# Shaping a nanobody's interface with a Rieske domain protein

The target is a Rieske domain-containing protein from Burkholderiales, and its sequence here may cover just one domain. The site combines a stretch near the N-terminus with two later strands and the turn between them.

Target sequence: MLPTASSPDTALLAAGAVRDLPPGGRKLVFTPGGQSILLLNVEGEFYALENSCPHAGASMAGGNCDAHVLSCPAHGLKFDIRSGRCTASPQMTIPLYEVLVRQGLLWLKPPDNCC

Starting nanobody (VHH) sequence: QVQLVESGGGMVQPGGSLRLSCAASGFTFSNYPMSWVRRAPGKGPEWVSVIANYYGITSYADSVEGRFTISRDNAKNTLYLQMNSLKPEDTALYYCARANLRRDLSYDYWGQGTQVTVSS

Predicted structure:
Amino acid sequence: MLPTASSPDTALLAAGAVRDLPPGGRKLVFTPGGQSILLLNVEGEFYALENSCPHAGASMAGGNCDAHVLSCPAHGLKFDIRSGRCTASPQMTIPLYEVLVRQGLLWLKPPDNCC
Amino acid sequence: QVQLVESGGGMVQPGGSLRLSCAASGFTFSNYPMSWVRRAPGKGPEWVSVIANYYGITSYADSVEGRFTISRDNAKNTLYLQMNSLKPEDTALYYCARANLRRDLSYDYWGQGTQVTVSS
Repeated sequence: MLPTASSPDTALLAAGAVRDLPPGGRKLVFTPGGQSILLLNVEGEFYALENSCPHAGASMAGGNCDAHVLSCPAHGLKFDIRSGRCTASPQMTIPLYEVLVRQGLLWLKPPDNCC
Repeated sequence: QVQLVESGGGMVQPGGSLRLSCAASGFTFSNYPMSWVRRAPGKGPEWVSVIANYYGITSYADSVEGRFTISRDNAKNTLYLQMNSLKPEDTALYYCARANLRRDLSYDYWGQGTQVTVSS
């Protein structure tokens, strides 16, 4: 049996201390494979998304976030951070990572497309 | 088969130091977050410390922060716990635990434990 959970990009990724990401804060985390992930704390709830706008690949890290709507800073496309969908074109999506809070740390689970 | 074998426990006076080791086999050690958990007499399990699978990120229970240091050597498939300034309340059976890579980070494998006794 081949271990599928042993791949670096399929394993849980510690994303730092909860106290280092207060409400309204954001930070970048990198997978071992080099993928940038944007972490947001919106009113005490944590969200994580691939830090690449699906339109042209721009970083989302500088975008305005109004409630749960994150704007791409390059072209102003708006994405709902709870679903990853662009509001104007819902078929355009950003992959999401599930965020687990455990033992004082934030942990990211990559999107699971198997099964 | 996944195996976790703890060692390095013993008796020590208050203020003393011990270094625990956990030898891991049967899985790709470097892909898993690893934890130390302890069980004092008559008590349930108490999480002590965790070390992430990547970047050396660690966290500690408040009761041990500043006194204990978790580390890992992925080349030797070994987890460590350096325990300094030991107190009687640190007396417990110490377990090495592997975090589940699925959603909940529960522990799916445990070692047999190594006894640490701190008494004057």

Nothing here is measured: every structure and every effect on binding is a prediction.

A script makes each mutant from the best design so far, called the working design. Numbering runs sequentially along each chain, not by an antibody scheme. Target residues are always labelled as such, and all others belong to the nanobody.

## CDR2 and CDR3 along the target's N-terminal stretch

The first mutant combines N53→Q in CDR2 with L101→I in CDR3. N53 only grazes target L12, and L101 brushes target A11 and L12. With these swaps, predicted binding improves, and both enter the working design.

Q53 hydrogen-bonds to the backbone of target L12, while I101 rests on target A11 and bonds backbone to backbone with target L12. Glutamine's extra carbon plausibly brings its amide within reach, though either swap could supply the gain.

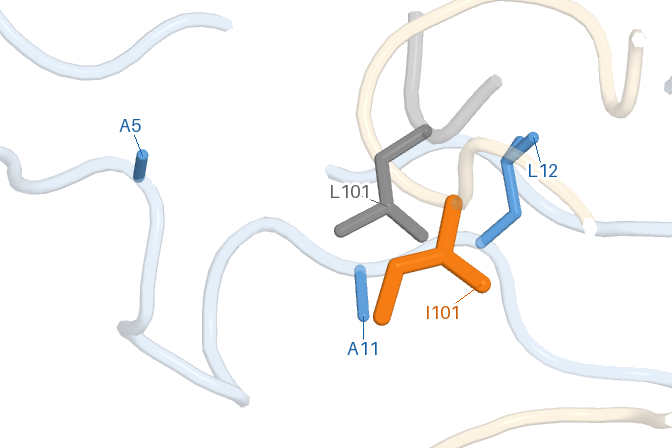
L101→I beside target A5, A11 and L12, with the old side chain gray, the new one orange and target residues blue. Here and below, any dashes link polar atoms that lie close in one sampled model; only those that persist from model to model count as bonds in the text.

Next come R102→V and L105→F in CDR3. R102 bonds to the backbone of target A5 and lies against target S6, while L105 contacts target L12, R102 and W107. Relative to the working design, this mutant probably binds the same, so it is set aside. F105 meets target R102, Q103 and W107, but V102 hardly reaches the target and Q53 loses its hydrogen bond. Gains and losses may cancel.

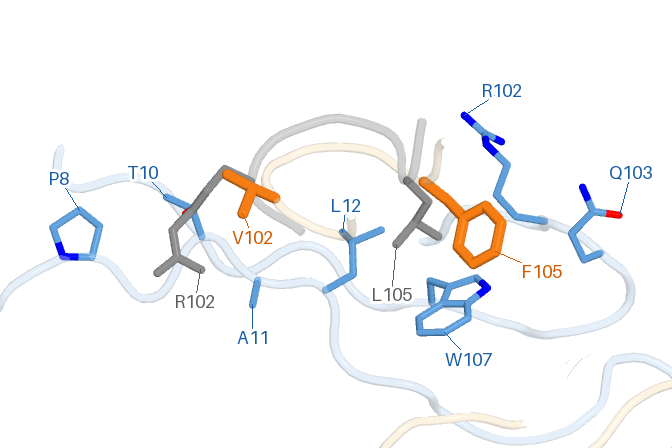
L105→F and R102→V among target T10, L12, R102, Q103 and W107.

Y55→G removes a CDR2 ring that hydrogen-bonds to the backbone of target F30, and I101→L restores leucine beside target A11 and L12. The pair is predicted to be strongly affinity-reducing. No reliable pose emerges, so contacts cannot explain the drop, although glycine might loosen CDR2.

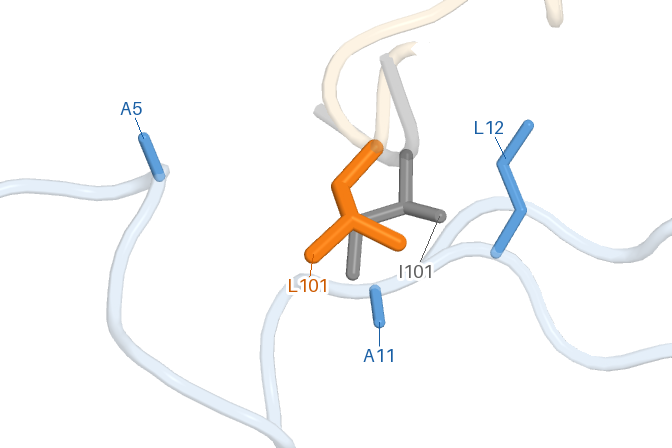
I101→L near target A5, A11 and L12.

R102→V and R103→T replace neighboring arginines, the first touching target A5 and S6, the second skimming target L12 and L100. If both swaps are made, binding is likely to be comparable, and neither is kept. V102 finds no lasting partner, and T103 skims the same leucines. Neither charge seems essential in this pose.

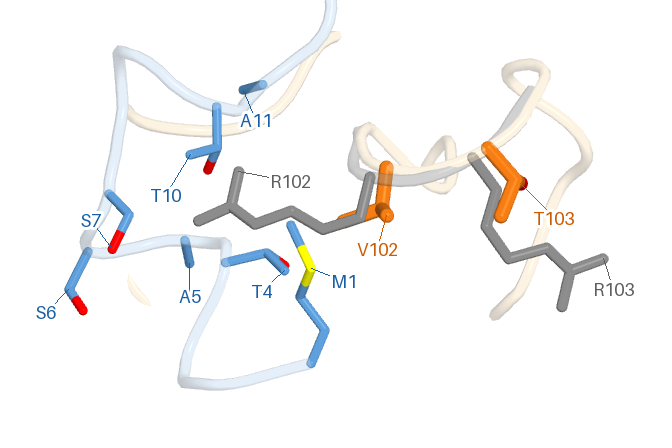
R102→V and R103→T alongside target A5, S6, S7 and T10.

Y55→V and Y107→S replace tyrosines that hydrogen-bond to the backbone of target F30 and to target Q103, respectively. With these swaps, predicted binding weakens sharply. The nanobody cannot be placed with confidence. Losing both rings may be too much, but their shares are unknown.

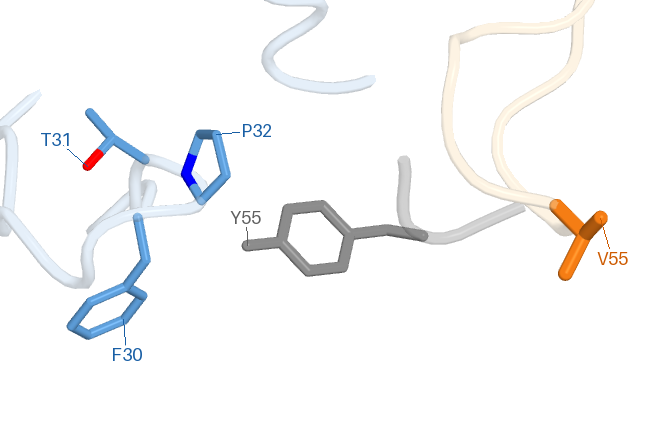
Y55→V, laid onto the earlier pose, near target F30, T31 and P32.

I101→P and Y107→P put prolines into CDR3, where I101 meets target A11 and L12 and Y107 bonds to target Q103. Compared with the working design, the mutant probably binds about as well, and it is not adopted. P101 retains the backbone bond to target L12, while P107 makes no stable contact. This suggests that the Y107 hydrogen bond is dispensable.

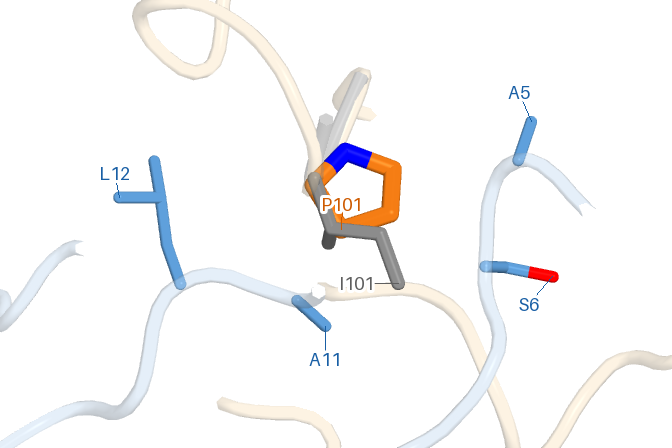
I101→P beside target A5, S6, A11 and L12.

## CDR3 and the surface around target L12

R102→V now comes with D108→E. R102 contacts target A5 and S6, whereas D108 has no regular partner on the target. The prediction marks this pair as affinity-enhancing, and both swaps are carried forward.

The pose shifts. V102 nestles against target P8, D9, L12 and K109, with a hydrogen bond from its backbone to target D9. In CDR1, N31 and Y32 reach target T10, and S35 bonds to target Q103. A compact hydrophobic side chain should suit the proline and leucine, yet the same valine brought no gain in earlier pairings. E108 may therefore help indirectly, despite making no steady contact.

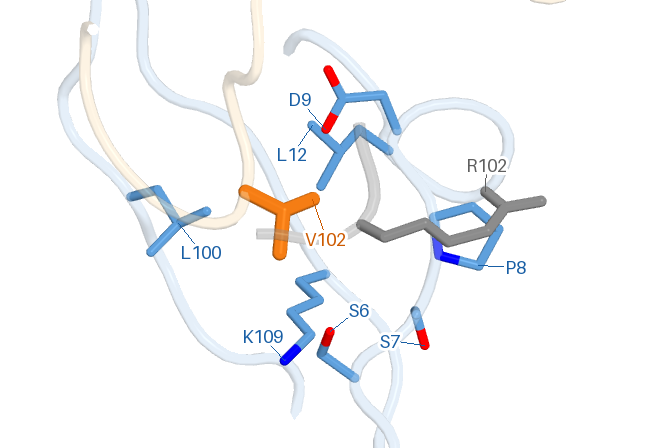
R102→V, with the old binder laid onto the new pose, among target P8, D9, L12 and K109.

I101→P and V102→R alter this rearranged loop. I101 now lies against target L12, R102 and W107, its backbone bonding to target D9 and R102, while V102 occupies the patch around target P8. If these swaps are made, binding is likely to be much poorer.

P101 loses the bond to target D9, and the nanobody's R102 sits close to target K109, another positive charge. Repulsion may contribute. Proline, tolerated earlier, may also suit the new pose less well because its backbone cannot donate a hydrogen bond.

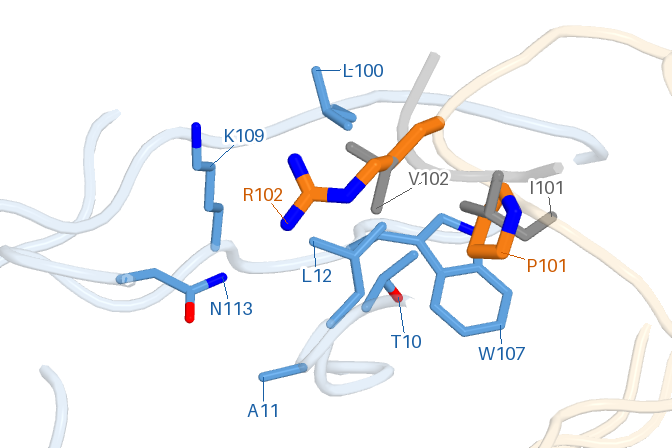
V102→R and I101→P near target L12, W107 and K109.

I101→N changes that same contact with target L12, R102 and W107, while L105→W enlarges a residue that just brushes target R102 and Q103. With this pair, modelled binding falls steeply. W105 reaches target L12, R102, Q103 and W107, but the pose moves, N101 touches only lightly, and CDR1 loses its recent gains. Tryptophan apparently cannot make up for those losses, and may help cause them.

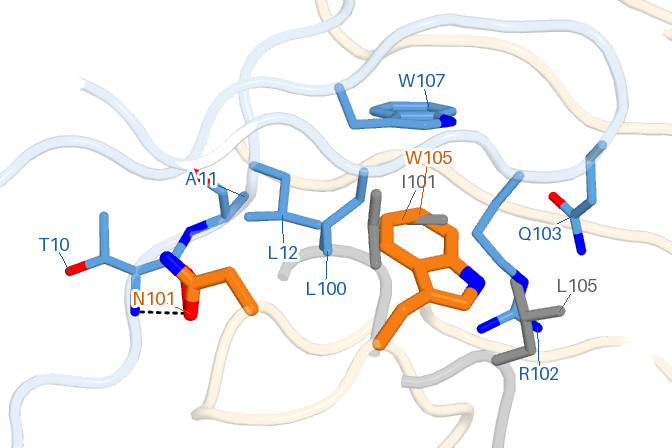
I101→N and L105→W, with the old binder laid onto the new pose, near target L12, R102, Q103 and W107.

## CDR1 and CDR2 around target Q103 and W107

S35→T and Q53→S change two polar residues: S35 bonds to target Q103, and Q53 to the backbone of target D9 and L12. Relative to the working design, this mutant probably binds far worse. Neither replacement keeps those bonds, and I101 and V102 lose theirs to target D9. Serine is probably too short at 53, while threonine's methyl may disturb the geometry at 35.

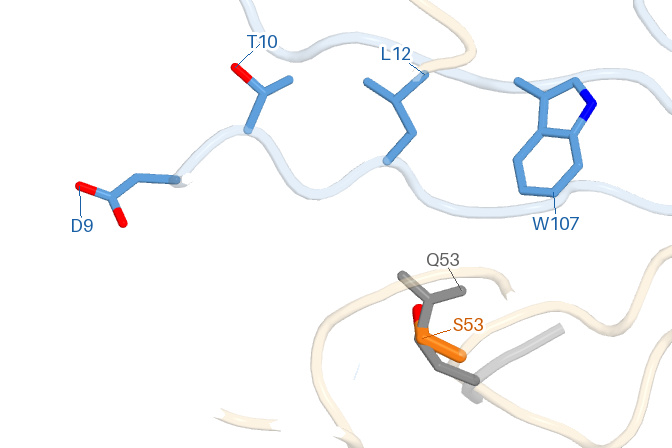
Q53→S beside target D9, T10, L12 and W107.

S35→T returns with V50→I. S35 bonds to target Q103, and V50 sits against target Q103, L105 and W107. This combination is predicted to be affinity-reducing. T35 again loses the hydrogen bond, and I50 no longer contacts target L105. Each swap adds just one carbon, which suggests there is little spare room here.

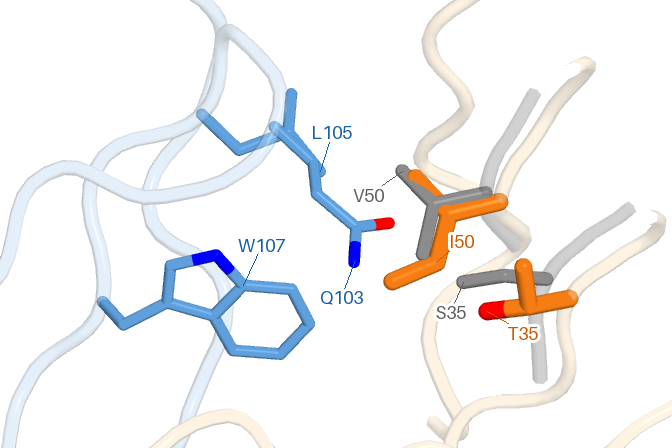
V50→I and S35→T facing target Q103, L105 and W107.

P33→N and V50→S introduce polar groups where P33 touches target D9 and W107, and V50 touches target Q103, L105 and W107. If both are made, binding is likely to be far poorer. No convincing complex forms in the model. Covering tryptophan and leucine probably calls for nonpolar side chains, since polar ones give up water for little return.

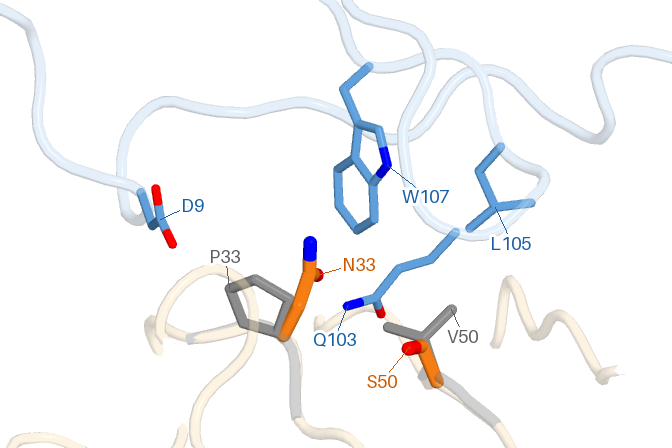
P33→N and V50→S, laid onto the earlier pose, near target D9, Q103, L105 and W107.

S35→V removes the hydroxyl that bonds to target Q103, and Y54→V removes a ring resting on target L13 and P32. With these valines, predicted binding weakens greatly. The pose is uncertain, but the result fits the other swaps at 35, where a branched side chain also accompanies a loss.

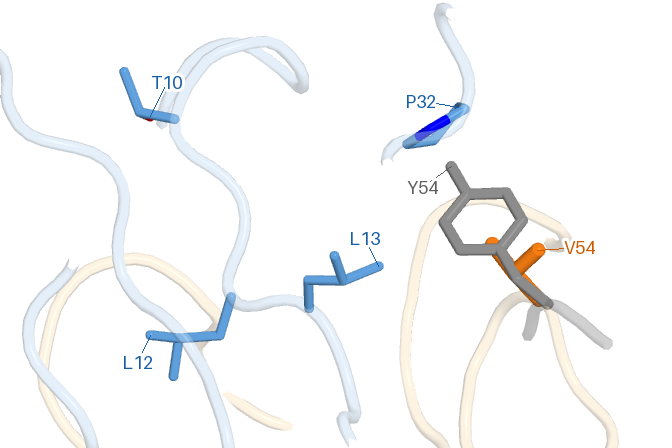
Y54→V near target T10, L12, L13 and P32.

P33→L and V50→G enlarge one side chain touching target W107 and delete another. Against the working design, this mutant probably binds much worse. There is no dependable pose to inspect. Leucine may crowd the site or lack proline's rigidity, while glycine may leave a cavity.

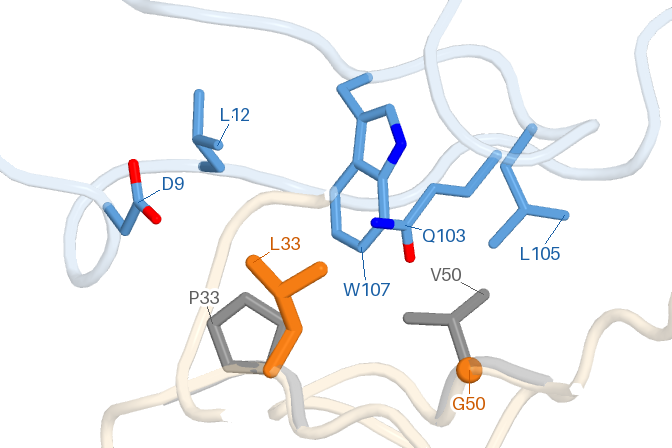
P33→L and V50→G, laid onto the earlier pose, around target D9, Q103, L105 and W107.

## The strand at target A14 and the nearby helix

S30→E changes a CDR1 residue with no consistent target contact. Its companion, Y55→N, replaces a ring that now leans on target L13 and bonds to the backbone of target F30 and T31. The pair is computed to be affinity-enhancing, and both swaps join the working design.

N55 bonds to the backbone of target A14. Y54 trades its contact with target P32 for a bond to the backbone of target T10, and I57 reaches target G16. The short amide may let CDR2 settle along the strand, although an indirect contribution from E30, which has no steady partner, remains possible.

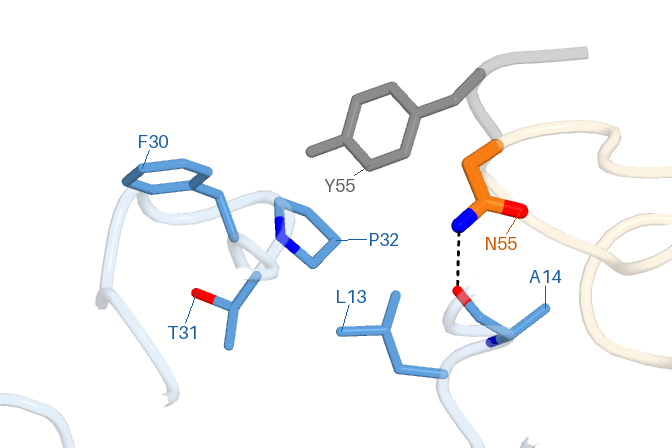
Y55→N among target L13, A14, F30, T31 and P32.

I57→V trims a side chain spanning target A14, G16 and L105, and D104→W replaces an aspartate that forms a salt bridge with target R102. If these swaps are made, binding is likely to be much weaker. V57 loses target A14, and the pose shifts, taking N31 and Y32 off target T10. W104 lies against target L100 and R102, but that packing apparently cannot offset the lost charge pair and other contacts.

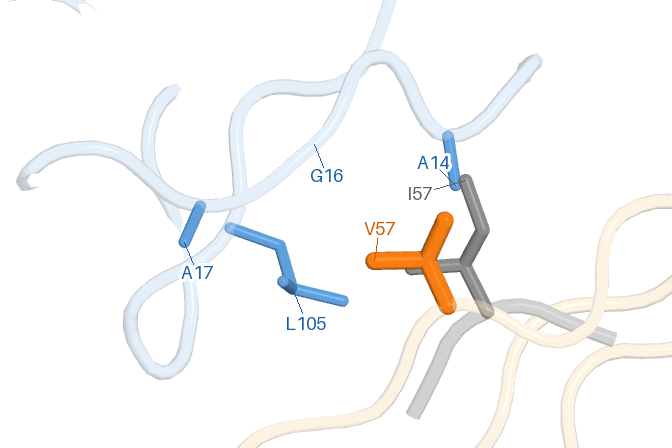
I57→V beside target A14, G16, A17 and L105.

Q53→D and N55→G remove amides that bond to backbone, Q53 at target D9 and L12 and N55 at target A14. With both gone, expected binding drops sharply. The model settles on no clear pose. One plausible reason is that neither replacement has a side chain able to donate a hydrogen bond to a backbone carbonyl.

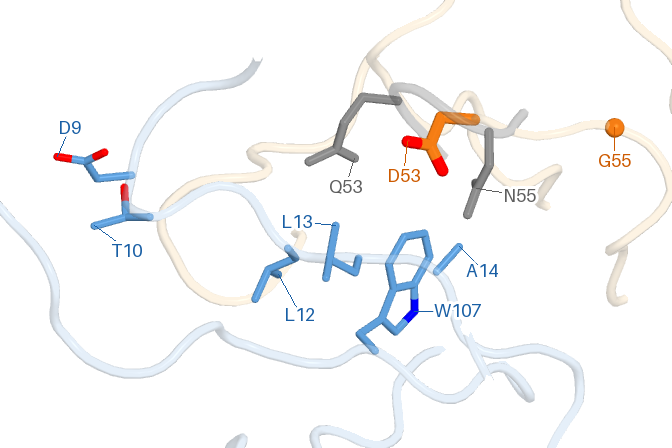
Q53→D and N55→G along target D9, L12 and A14.

V50→H and I57→V alter two residues that share target L105. V50 also meets target Q103 and W107, and I57 meets target A14 and G16. Relative to the working design, the mutant probably binds far worse. Its placement is too uncertain to read contacts, but a bulky, polar histidine may fit poorly in valine's space.

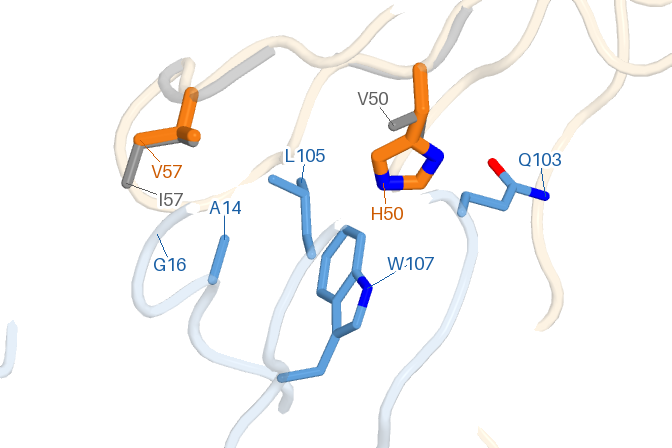
V50→H and I57→V, laid onto the earlier pose, near target A14, G16, Q103, L105 and W107.

P33→A and V102→R replace the proline on target D9 and W107 and the valine on target P8, D9 and L12. The pair is predicted to be strongly affinity-reducing.

A33 keeps only target W107. The nanobody's R102 gains a salt bridge with target D9 but again approaches target K109. Meanwhile, V50 loses target W107 and D104 loses its salt bridge. The new charge pair seems insufficient to offset the repulsion and lost contacts.

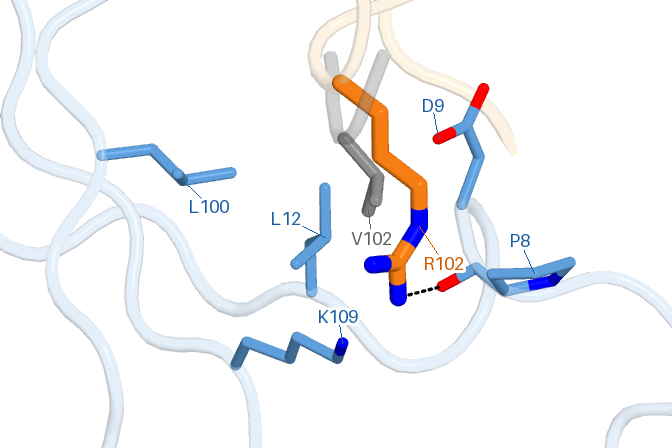
V102→R among target P8, D9, L12, L100 and K109.

## The whole interface

The best design carries S30→E, N53→Q, Y55→N, L101→I, R102→V and D108→E. It is predicted to bind far better than the starting nanobody, and its interface is modelled with confidence.

Final sequence: QVQLVESGGGMVQPGGSLRLSCAASGFTFENYPMSWVRRAPGKGPEWVSVIAQYNGITSYADSVEGRFTISRDNAKNTLYLQMNSLKPEDTALYYCARANIVRDLSYEYWGQGTQVTVSS

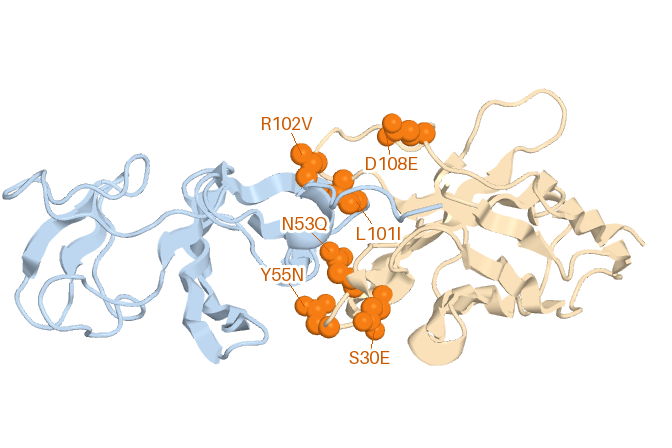
The final complex, with the target pale blue, the nanobody pale orange and side chains that differ from the start as orange spheres.

Because the swaps come in pairs, preferences at single positions remain inferences. At the center, the predictions favor closely fitted nonpolar side chains: P33, V50, A52 and I101 over target W107, I57 across target A14, G16 and L105, and V102 against target P8 and L12.

Around that core, they favor polar groups with suitable reach. The amides of Q53 and N55, together with Y54, bond to the target's backbone. The small S35 and framework W47 bond to target Q103, while acidic D104 and E65 pair with target R102 and R19, respectively.

The predictions argue against branching at 35, replacing proline at 33, changing the size or polarity of 50, shortening 53 or 57, and putting glycine at 55. In the final pose, they also disfavor proline or asparagine at 101, giving up the acid at 104, and placing a positive charge at 102 beside target K109.